The target is the toxin from Cellulomonadaceae, possibly one domain of a longer protein, and the binder is a nanobody.

Target sequence: MNIRWTGGADKHGVSREDAVNAMLRHQFRISPFGSSRVPGRAAPDLFIGPGLDGRLLEVMAEVADGRLVVFHVMDARPKILEAARRAQ
Starting nanobody, the first parent sequence (both chains are numbered sequentially): QVQLVESGGALVQPGGSLRLSCAASGFIDKDSFLRWYRQAPGKEREWVAGMIASSSFTSYEDSVKGRFTISRDDARNTVYLQMNSLKPEDTAVYYCNVGDKGSYWGQGTQVTVSS

In silico complex, binder last:
């Protein structure tokens, strides 16, 4: 597995398998989403997509140089989903 | 900018196999999400399979698991969908998709499974 999981990625009780499914099946990918979290690192991307049971998830990850570092996963919040739709 | 051209769609009998190809022109970022979708007549386009270009990480829609395999050949800049044990319900236009910062689609290739 070439995906790293850091920060609070696990704290909302969403499985890593759900998060990966949401990224692979994403309905929206917003790049960049916000500012870089660490000096010298790329700003993160937002993925909005379904988990294994079909519910929408928001996944935030740094995607650069063949690295995928997931630091946030939870059920998609309405405010974030609206932001993704507007950015489209 | 990526342009995608699918090929390999054909008429086959149930139980048959096909390999679809998606030739990409232009750079596919190793962080790209490579995907196949399909659309049957009168239905919405549905996701079939996906992979991360830089990894062996793959996922499949439940009805195709164990029958379909997504893969890529980096040297040929091509994405494949191997379809085995084909069923009439697999009849659709199949689309290749690259989901990176933009979303790029091919024009589609027709697969028909009929006795």

No binding was measured here: every structure and every outcome below is a computed prediction.

## Candidate 1: positions 33, 54 and 57

This candidate combined three swaps: F to N at position 33 in CDR1, and S to N at position 54 and F to S at position 57, both in CDR2. The modelled interaction stayed about as strong, and the parent sequence was kept. F33 had packed against target residues M23, L24, H26, R29 and F47, whereas N33 reached only L24. S57 still touched I3 and added V20. The pose shifted, bringing W47 and I52 of the binder onto L24, V20 and M23, while K30 and D31 lost contacts. These gains may have offset the loss of the aromatic ring at position 33.

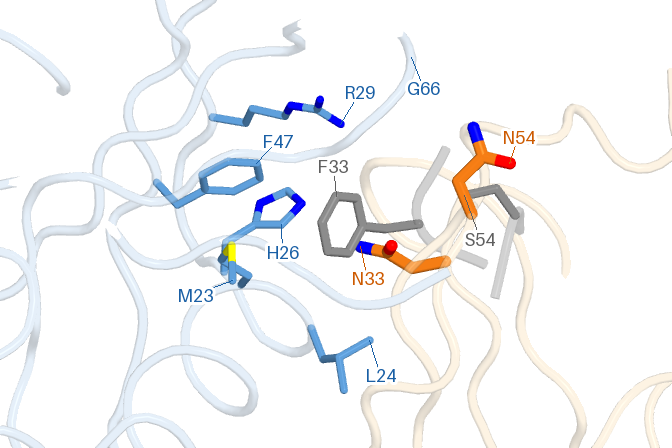
Close-up of the swaps F to N at position 33 and S to N at position 54, with the old side chains in gray, the new ones in orange and target residues including M23, L24, H26, R29 and F47 in blue. The close-ups each come from a single predicted structure, whose polar contacts are dashed; the discussion ignores those that don't recur across predictions.

## Candidate 2: position 33

Here the only swap was F to D at position 33. The modelled interaction got much weaker, so the parent sequence stood. F33 had been packed among M23, L24, H26, R29 and F47 of the target. The model gave no reliable placement for D33, so its contacts cannot be read. A likely reason is that a small, charged side chain could not replace the ring's packing against M23, L24 and F47.

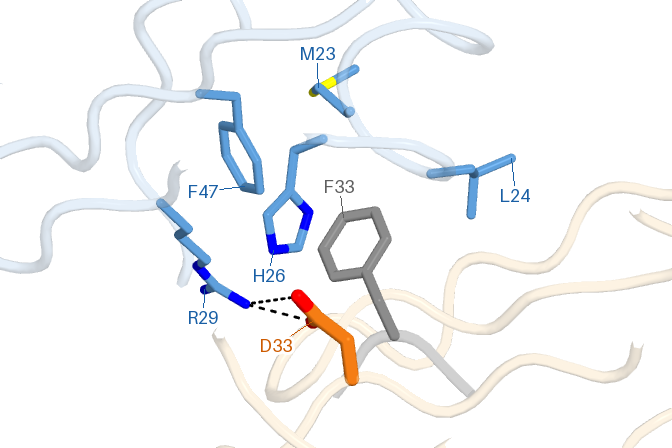
Close-up of F to D at position 33, with target residues M23, L24, H26, R29 and F47.

## Candidate 3: positions 31, 52 and 59

Three swaps came together: D to S at position 31 in CDR1, and I to R at position 52 and S to T at position 59 in CDR2. The modelled interaction became much weaker, and none was carried forward. In the parent sequence, D31 hydrogen-bonded to the backbone of the target's D65 and G66 and packed on V63 and A64, I52 lightly touched L24 and L68, and S59 hydrogen-bonded to N21. The candidate's own pose was too uncertain to interpret. Placing a charged R near greasy L24 and L68 may have contributed, but the three effects cannot be separated.

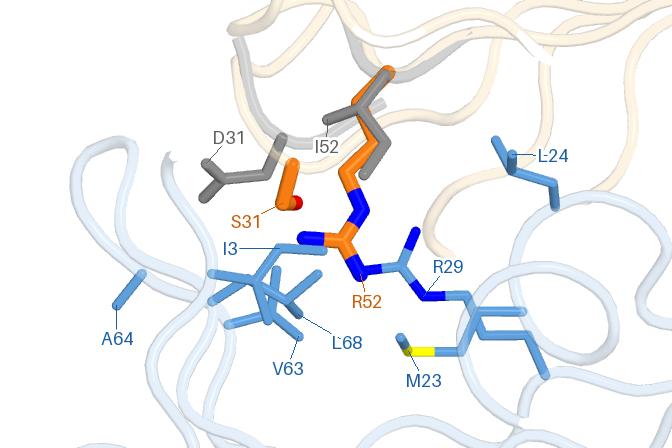
Close-up of D to S at position 31 and I to R at position 52, laid onto the earlier design's pose, with target residues including L24, V63, A64 and L68.

## Candidate 4: position 58

The single swap was T to V at position 58 in CDR2. It left the modelled interaction essentially unchanged, and the parent sequence was retained. T58 only grazed the target's L24, and V58 did the same. Elsewhere, the binder's K101 lost its packing on S31. With so little contact at position 58, its side chain probably had little influence.

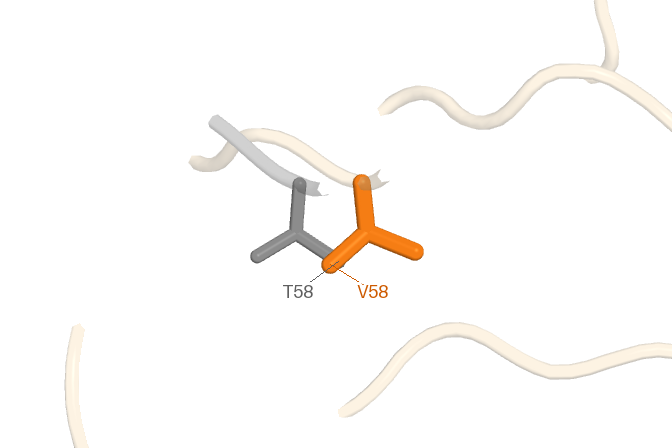
Close-up of T to V at position 58, where no target residue is close enough to be drawn.

## Candidate 5: position 52

I was swapped to F at position 52 in CDR2, with nothing else altered. The modelled interaction got stronger, and F52 became part of the parent sequence. I52 had made only slight contact with the target's L24 and L68. F52 packed on M1, V63, G66 and L68, probably because the larger aromatic side chain covered more of this mostly nonpolar surface.

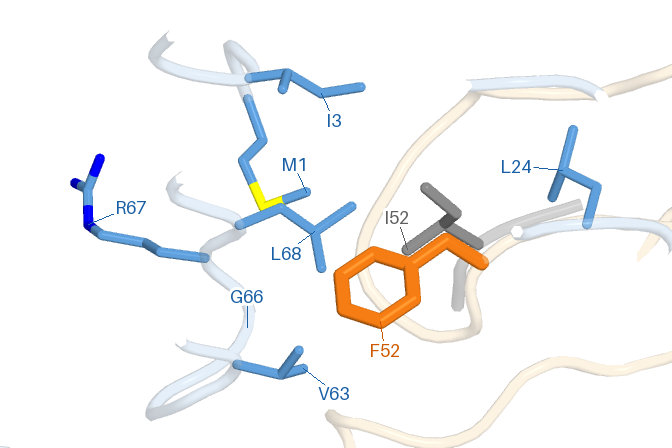
Close-up of I to F at position 52, with target residues including M1, L24, V63, G66 and L68.

## Candidate 6: positions 35, 55 and 100

This candidate joined R to T at position 35 in CDR1, S to M at position 55 in CDR2 and D to W at position 100 in CDR3. The modelled interaction got weaker, and the parent sequence was unchanged. W100 gained broad packing on D45, F47, A61, E62, V63 and L68 of the target, plus a backbone hydrogen bond to R29. Against that, T35 lost R35's hydrogen bonds to H26, M55 lost S55's contact with M1, and K30 lost its salt bridge with D65 as the pose shifted. The lost polar contacts may have outweighed the new packing.

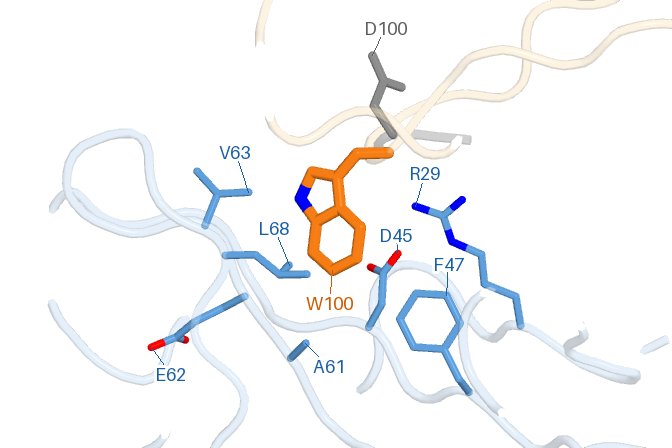
Close-up of D to W at position 100, with the old binder laid onto the new pose and target residues including D45, F47, V63 and L68.

## Candidate 7: positions 33 and 58

The swaps were F to G at position 33 and T to M at position 58. Together they made the modelled interaction much weaker, and neither was kept. F33 had filled a site lined by the target's M23, L24, H26, R29 and F47, while T58 merely brushed L24. No dependable pose emerged for the candidate. G has no side chain to replace the lost ring, which may account for much of the drop, although M58 was not tested alone.

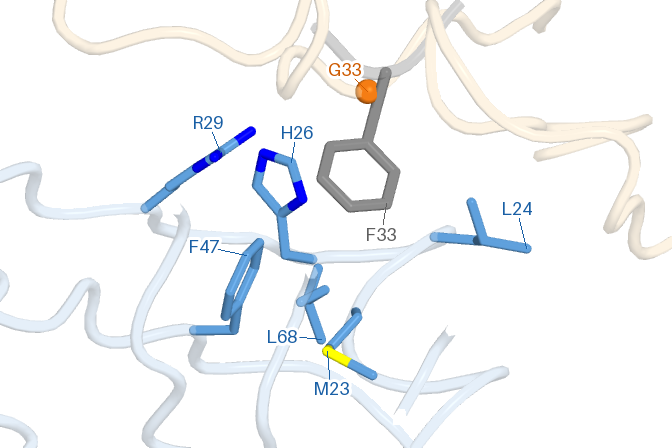
Close-up of F to G at position 33, with target residues including M23, L24, H26, R29 and F47.

## Candidate 8: positions 50, 52 and 100

G to P at position 50, F to R at position 52 and D to E at position 100 were tried together. The modelled interaction got much weaker, leaving the parent sequence in place. F52 had packed on M1, V63, G66 and L68 of the target, while G50 and D100 made only marginal contacts, with L24 and R29. The new arrangement could not be modelled with confidence. Exchanging an aromatic side chain for a charged one on this nonpolar patch is a plausible cause, but P50 may also have disturbed the loop.

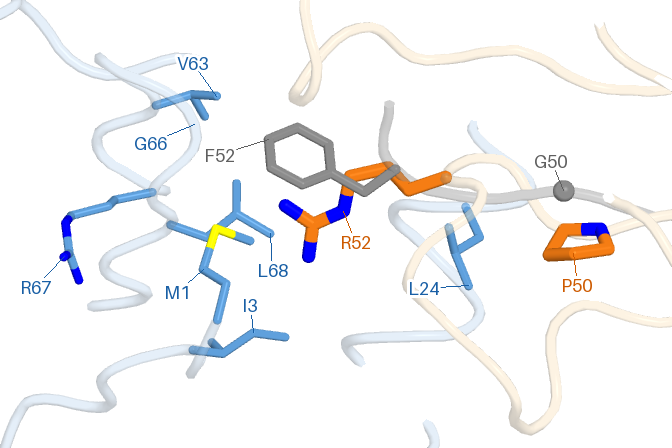
Close-up of G to P at position 50 and F to R at position 52, laid onto the earlier design's pose, with target residues including M1, V63, G66 and L68.

## Candidate 9: positions 31 and 100

D was swapped to G at position 31 and to R at position 100. The modelled interaction became much weaker, and both swaps were dropped. D31 had hydrogen-bonded to the backbone of the target's D65 and G66, packed on V63 and A64, and made a backbone hydrogen bond to R29. D100 had only skimmed R29. The candidate's contacts were not reliably modelled. One possible reason is that R100 brought positive charge towards R29 while G31 removed a negative charge nearby.

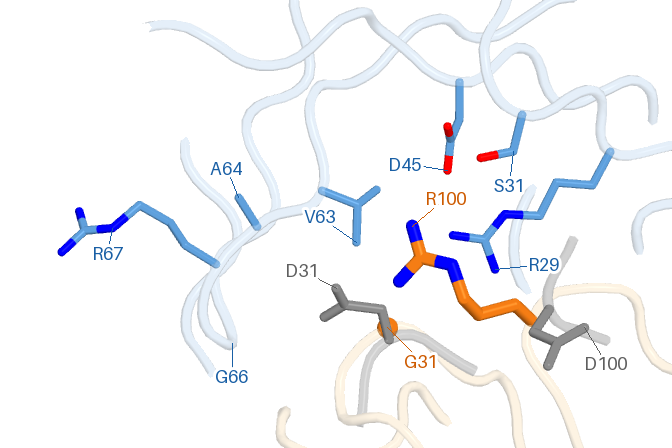
Close-up of D to G at position 31 and D to R at position 100, with target residues including R29, D45, V63, A64 and G66.

## Candidate 10: positions 100 and 101

Two neighbouring CDR3 residues were swapped, D to Y at position 100 and K to S at position 101. The modelled interaction was nearly unchanged, so the parent sequence remained. Y100 hydrogen-bonded to the target's D45 and packed on D45, F47, V63 and L68. S101 moved from S31 to R29. The pose shifted, however, and K30 lost its packing on D65 and G66 and its salt bridge with D65. Gains around Y100 may have been cancelled by those losses.

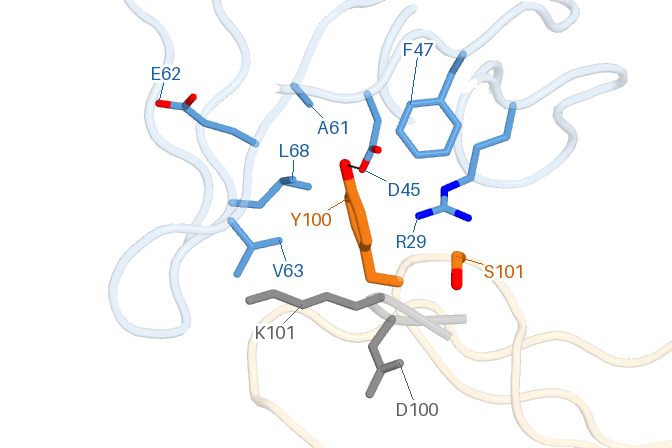
Close-up of D to Y at position 100 and K to S at position 101, with the old binder laid onto the new pose and target residues including R29, D45, F47, V63 and L68.

## Candidate 11: position 100

D was swapped to M at position 100, alone. The modelled interaction held about level, and the swap was not adopted. D100 had barely met the target's R29, while M100 made a backbone hydrogen bond to it. The binder's K30 lost its salt bridge with D65. The new bond came from the backbone, so M's nonpolar side chain apparently added little.

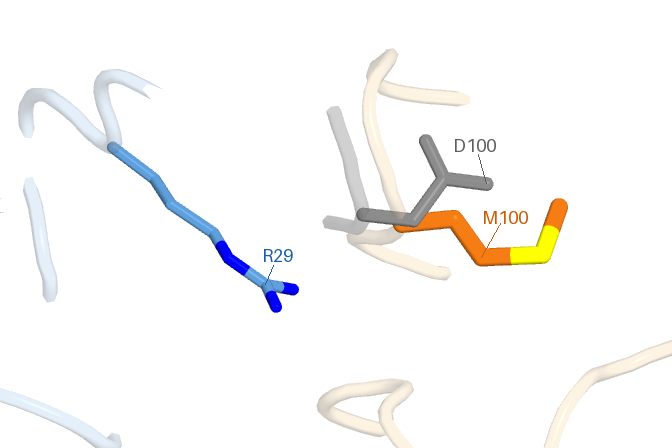
Close-up of D to M at position 100, with target residue R29.

## Candidate 12: positions 33 and 100

F to D at position 33 was paired with D to R at position 100. The modelled interaction got much stronger, and both swaps entered the parent sequence. D33 gave up F33's broad packing but formed a salt bridge with the target's R29 and a hydrogen bond to H26. R100 formed a salt bridge with D45 and a hydrogen bond to S31, though it also sat close to the like-charged R29. The likely advantage was charge pairing, with D33 helping to offset the positive charge that R100 brought near R29.

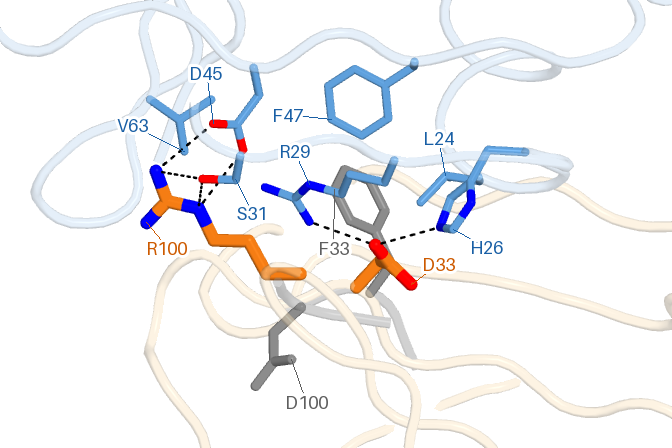
Close-up of F to D at position 33 and D to R at position 100, with target residues including H26, R29, S31, D45 and V63.

## Candidate 13: position 55

The lone swap was S to G at position 55 in CDR2. The modelled interaction got weaker, and S55 stayed. Neither residue held a steady contact with the target, and R100 even gained a hydrogen bond to the backbone of V63. The contacts therefore do not explain the decline.

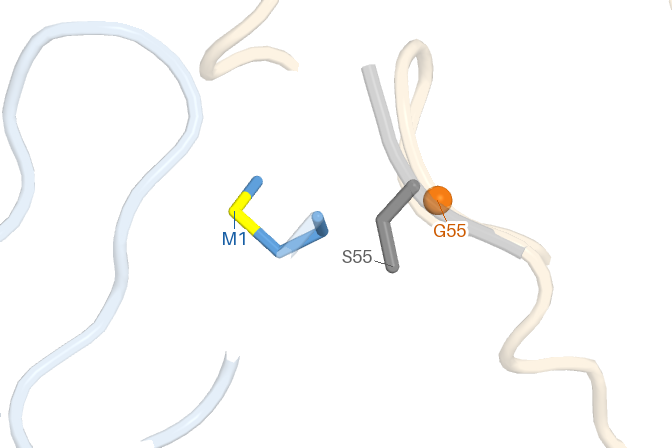
Close-up of S to G at position 55, with target residue M1.

## Candidate 14: positions 52 and 54

Both swaps lay in CDR2: F to G at position 52 and S to T at position 54. The modelled interaction got much weaker, and the parent sequence was kept. F52 had by now packed on I3, M23, L24, F47 and L68 of the target, while S54 only grazed G66. No trustworthy pose was obtained. Losing the aromatic side chain probably mattered most, though T54 was not tested separately.

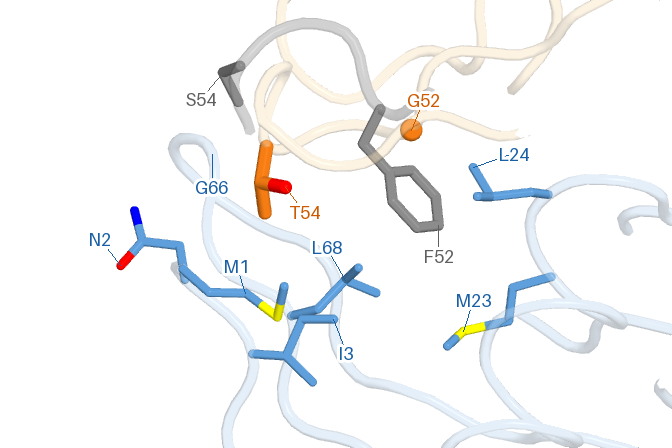
Close-up of F to G at position 52 and S to T at position 54, with target residues including I3, M23, L24, G66 and L68.

## Candidate 15: positions 31, 34 and 102

Three swaps were combined: D to G at position 31, L to T at position 34 and G to D at position 102. The modelled interaction got stronger, and all three were carried forward. G31 kept the backbone hydrogen bond to the target's R29 but lost D31's packing on V63 and A64 and its hydrogen bonds to the backbone of D65 and G66. Positions 34 and 102 had no steady target contact before or after. R35 gained a hydrogen bond to H26, but the contacts do not clearly account for the improvement or show which swap produced it.

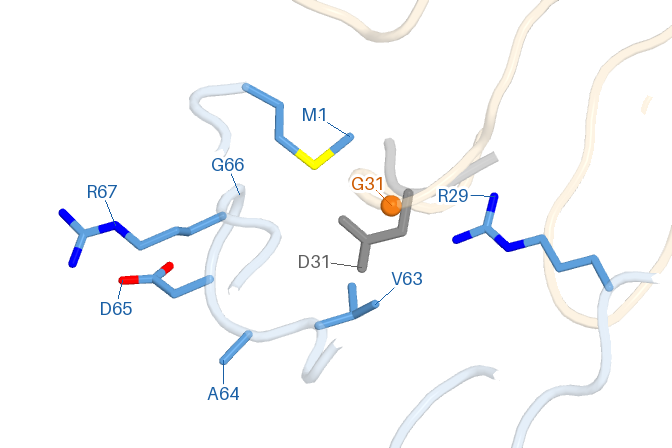
Close-up of D to G at position 31, with target residues including R29, V63, A64, D65 and G66.

## Candidate 16: positions 54, 59 and 99

The swaps were S to A at position 54, S to P at position 59 and G to P at position 99. The modelled interaction got much weaker, and the parent sequence was left as it was. S59 had hydrogen-bonded to the target's N21 and packed on L24, while S54 and G99 made only faint contacts, with M1 and R29. The candidate had no pose firm enough to read. P cannot supply the polar side chain of S59, and two rigid P residues may have disturbed the loops.

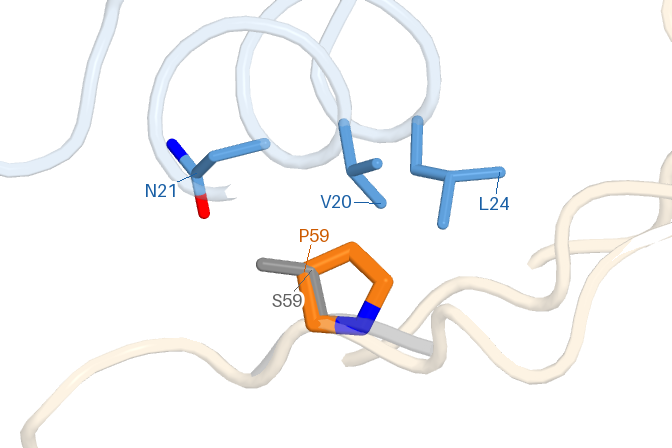
Close-up of S to P at position 59, laid onto the earlier design's pose, with target residues V20, N21 and L24.

## What this target wants from a binder

The strongest predicted design was the parent sequence left after candidate 15, with a modelled interaction much stronger than the starting nanobody's.

Final sequence: QVQLVESGGALVQPGGSLRLSCAASGFIDKGSDTRWYRQAPGKEREWVAGMFASSSFTSYEDSVKGRFTISRDDARNTVYLQMNSLKPEDTAVYYCNVGRKDSYWGQGTQVTVSS

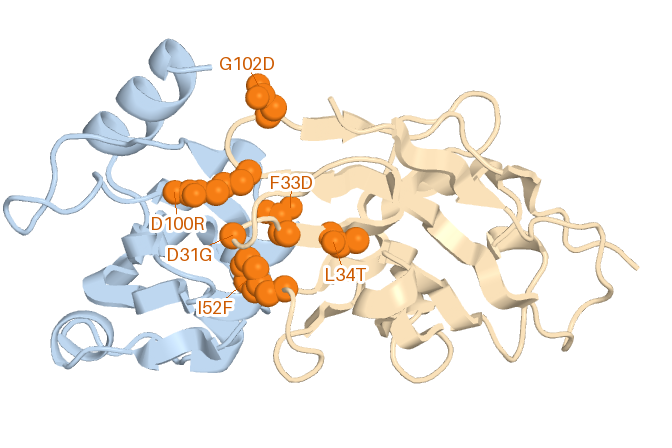
The whole final complex, with the target in pale blue, the binder in pale orange and the side chains that differ from the start as orange spheres.

The predictions favor a large aromatic residue at position 52, where F covers M1, I3, M23, L24, F47 and L68. I was weaker there, and every candidate with R or G at that position fared much worse, though always alongside other swaps.

Positions 33 and 100 are best considered together. D33 suits R29 and H26, and R100 suits D45 and S31, but D33 alone failed in the original setting, as did R100 when paired with G31 while F33 was still present. Larger uncharged side chains at position 100 brought no predicted gain.

R35, beside H26, and S59, beside N21, appear to call for polar side chains that can hydrogen-bond, and W47 adds packing on L24 and R25. The support for R35 and S59 is indirect, because their replacements were tested only in combinations. G31 was favorable only in the last successful combination, so its own value is unresolved.

The predictions advise against charge on the nonpolar patch under position 52, against unpaired positive charge near R29, and, more tentatively, against P in the binding loops. S55 is best left alone, even though its contacts do not show why.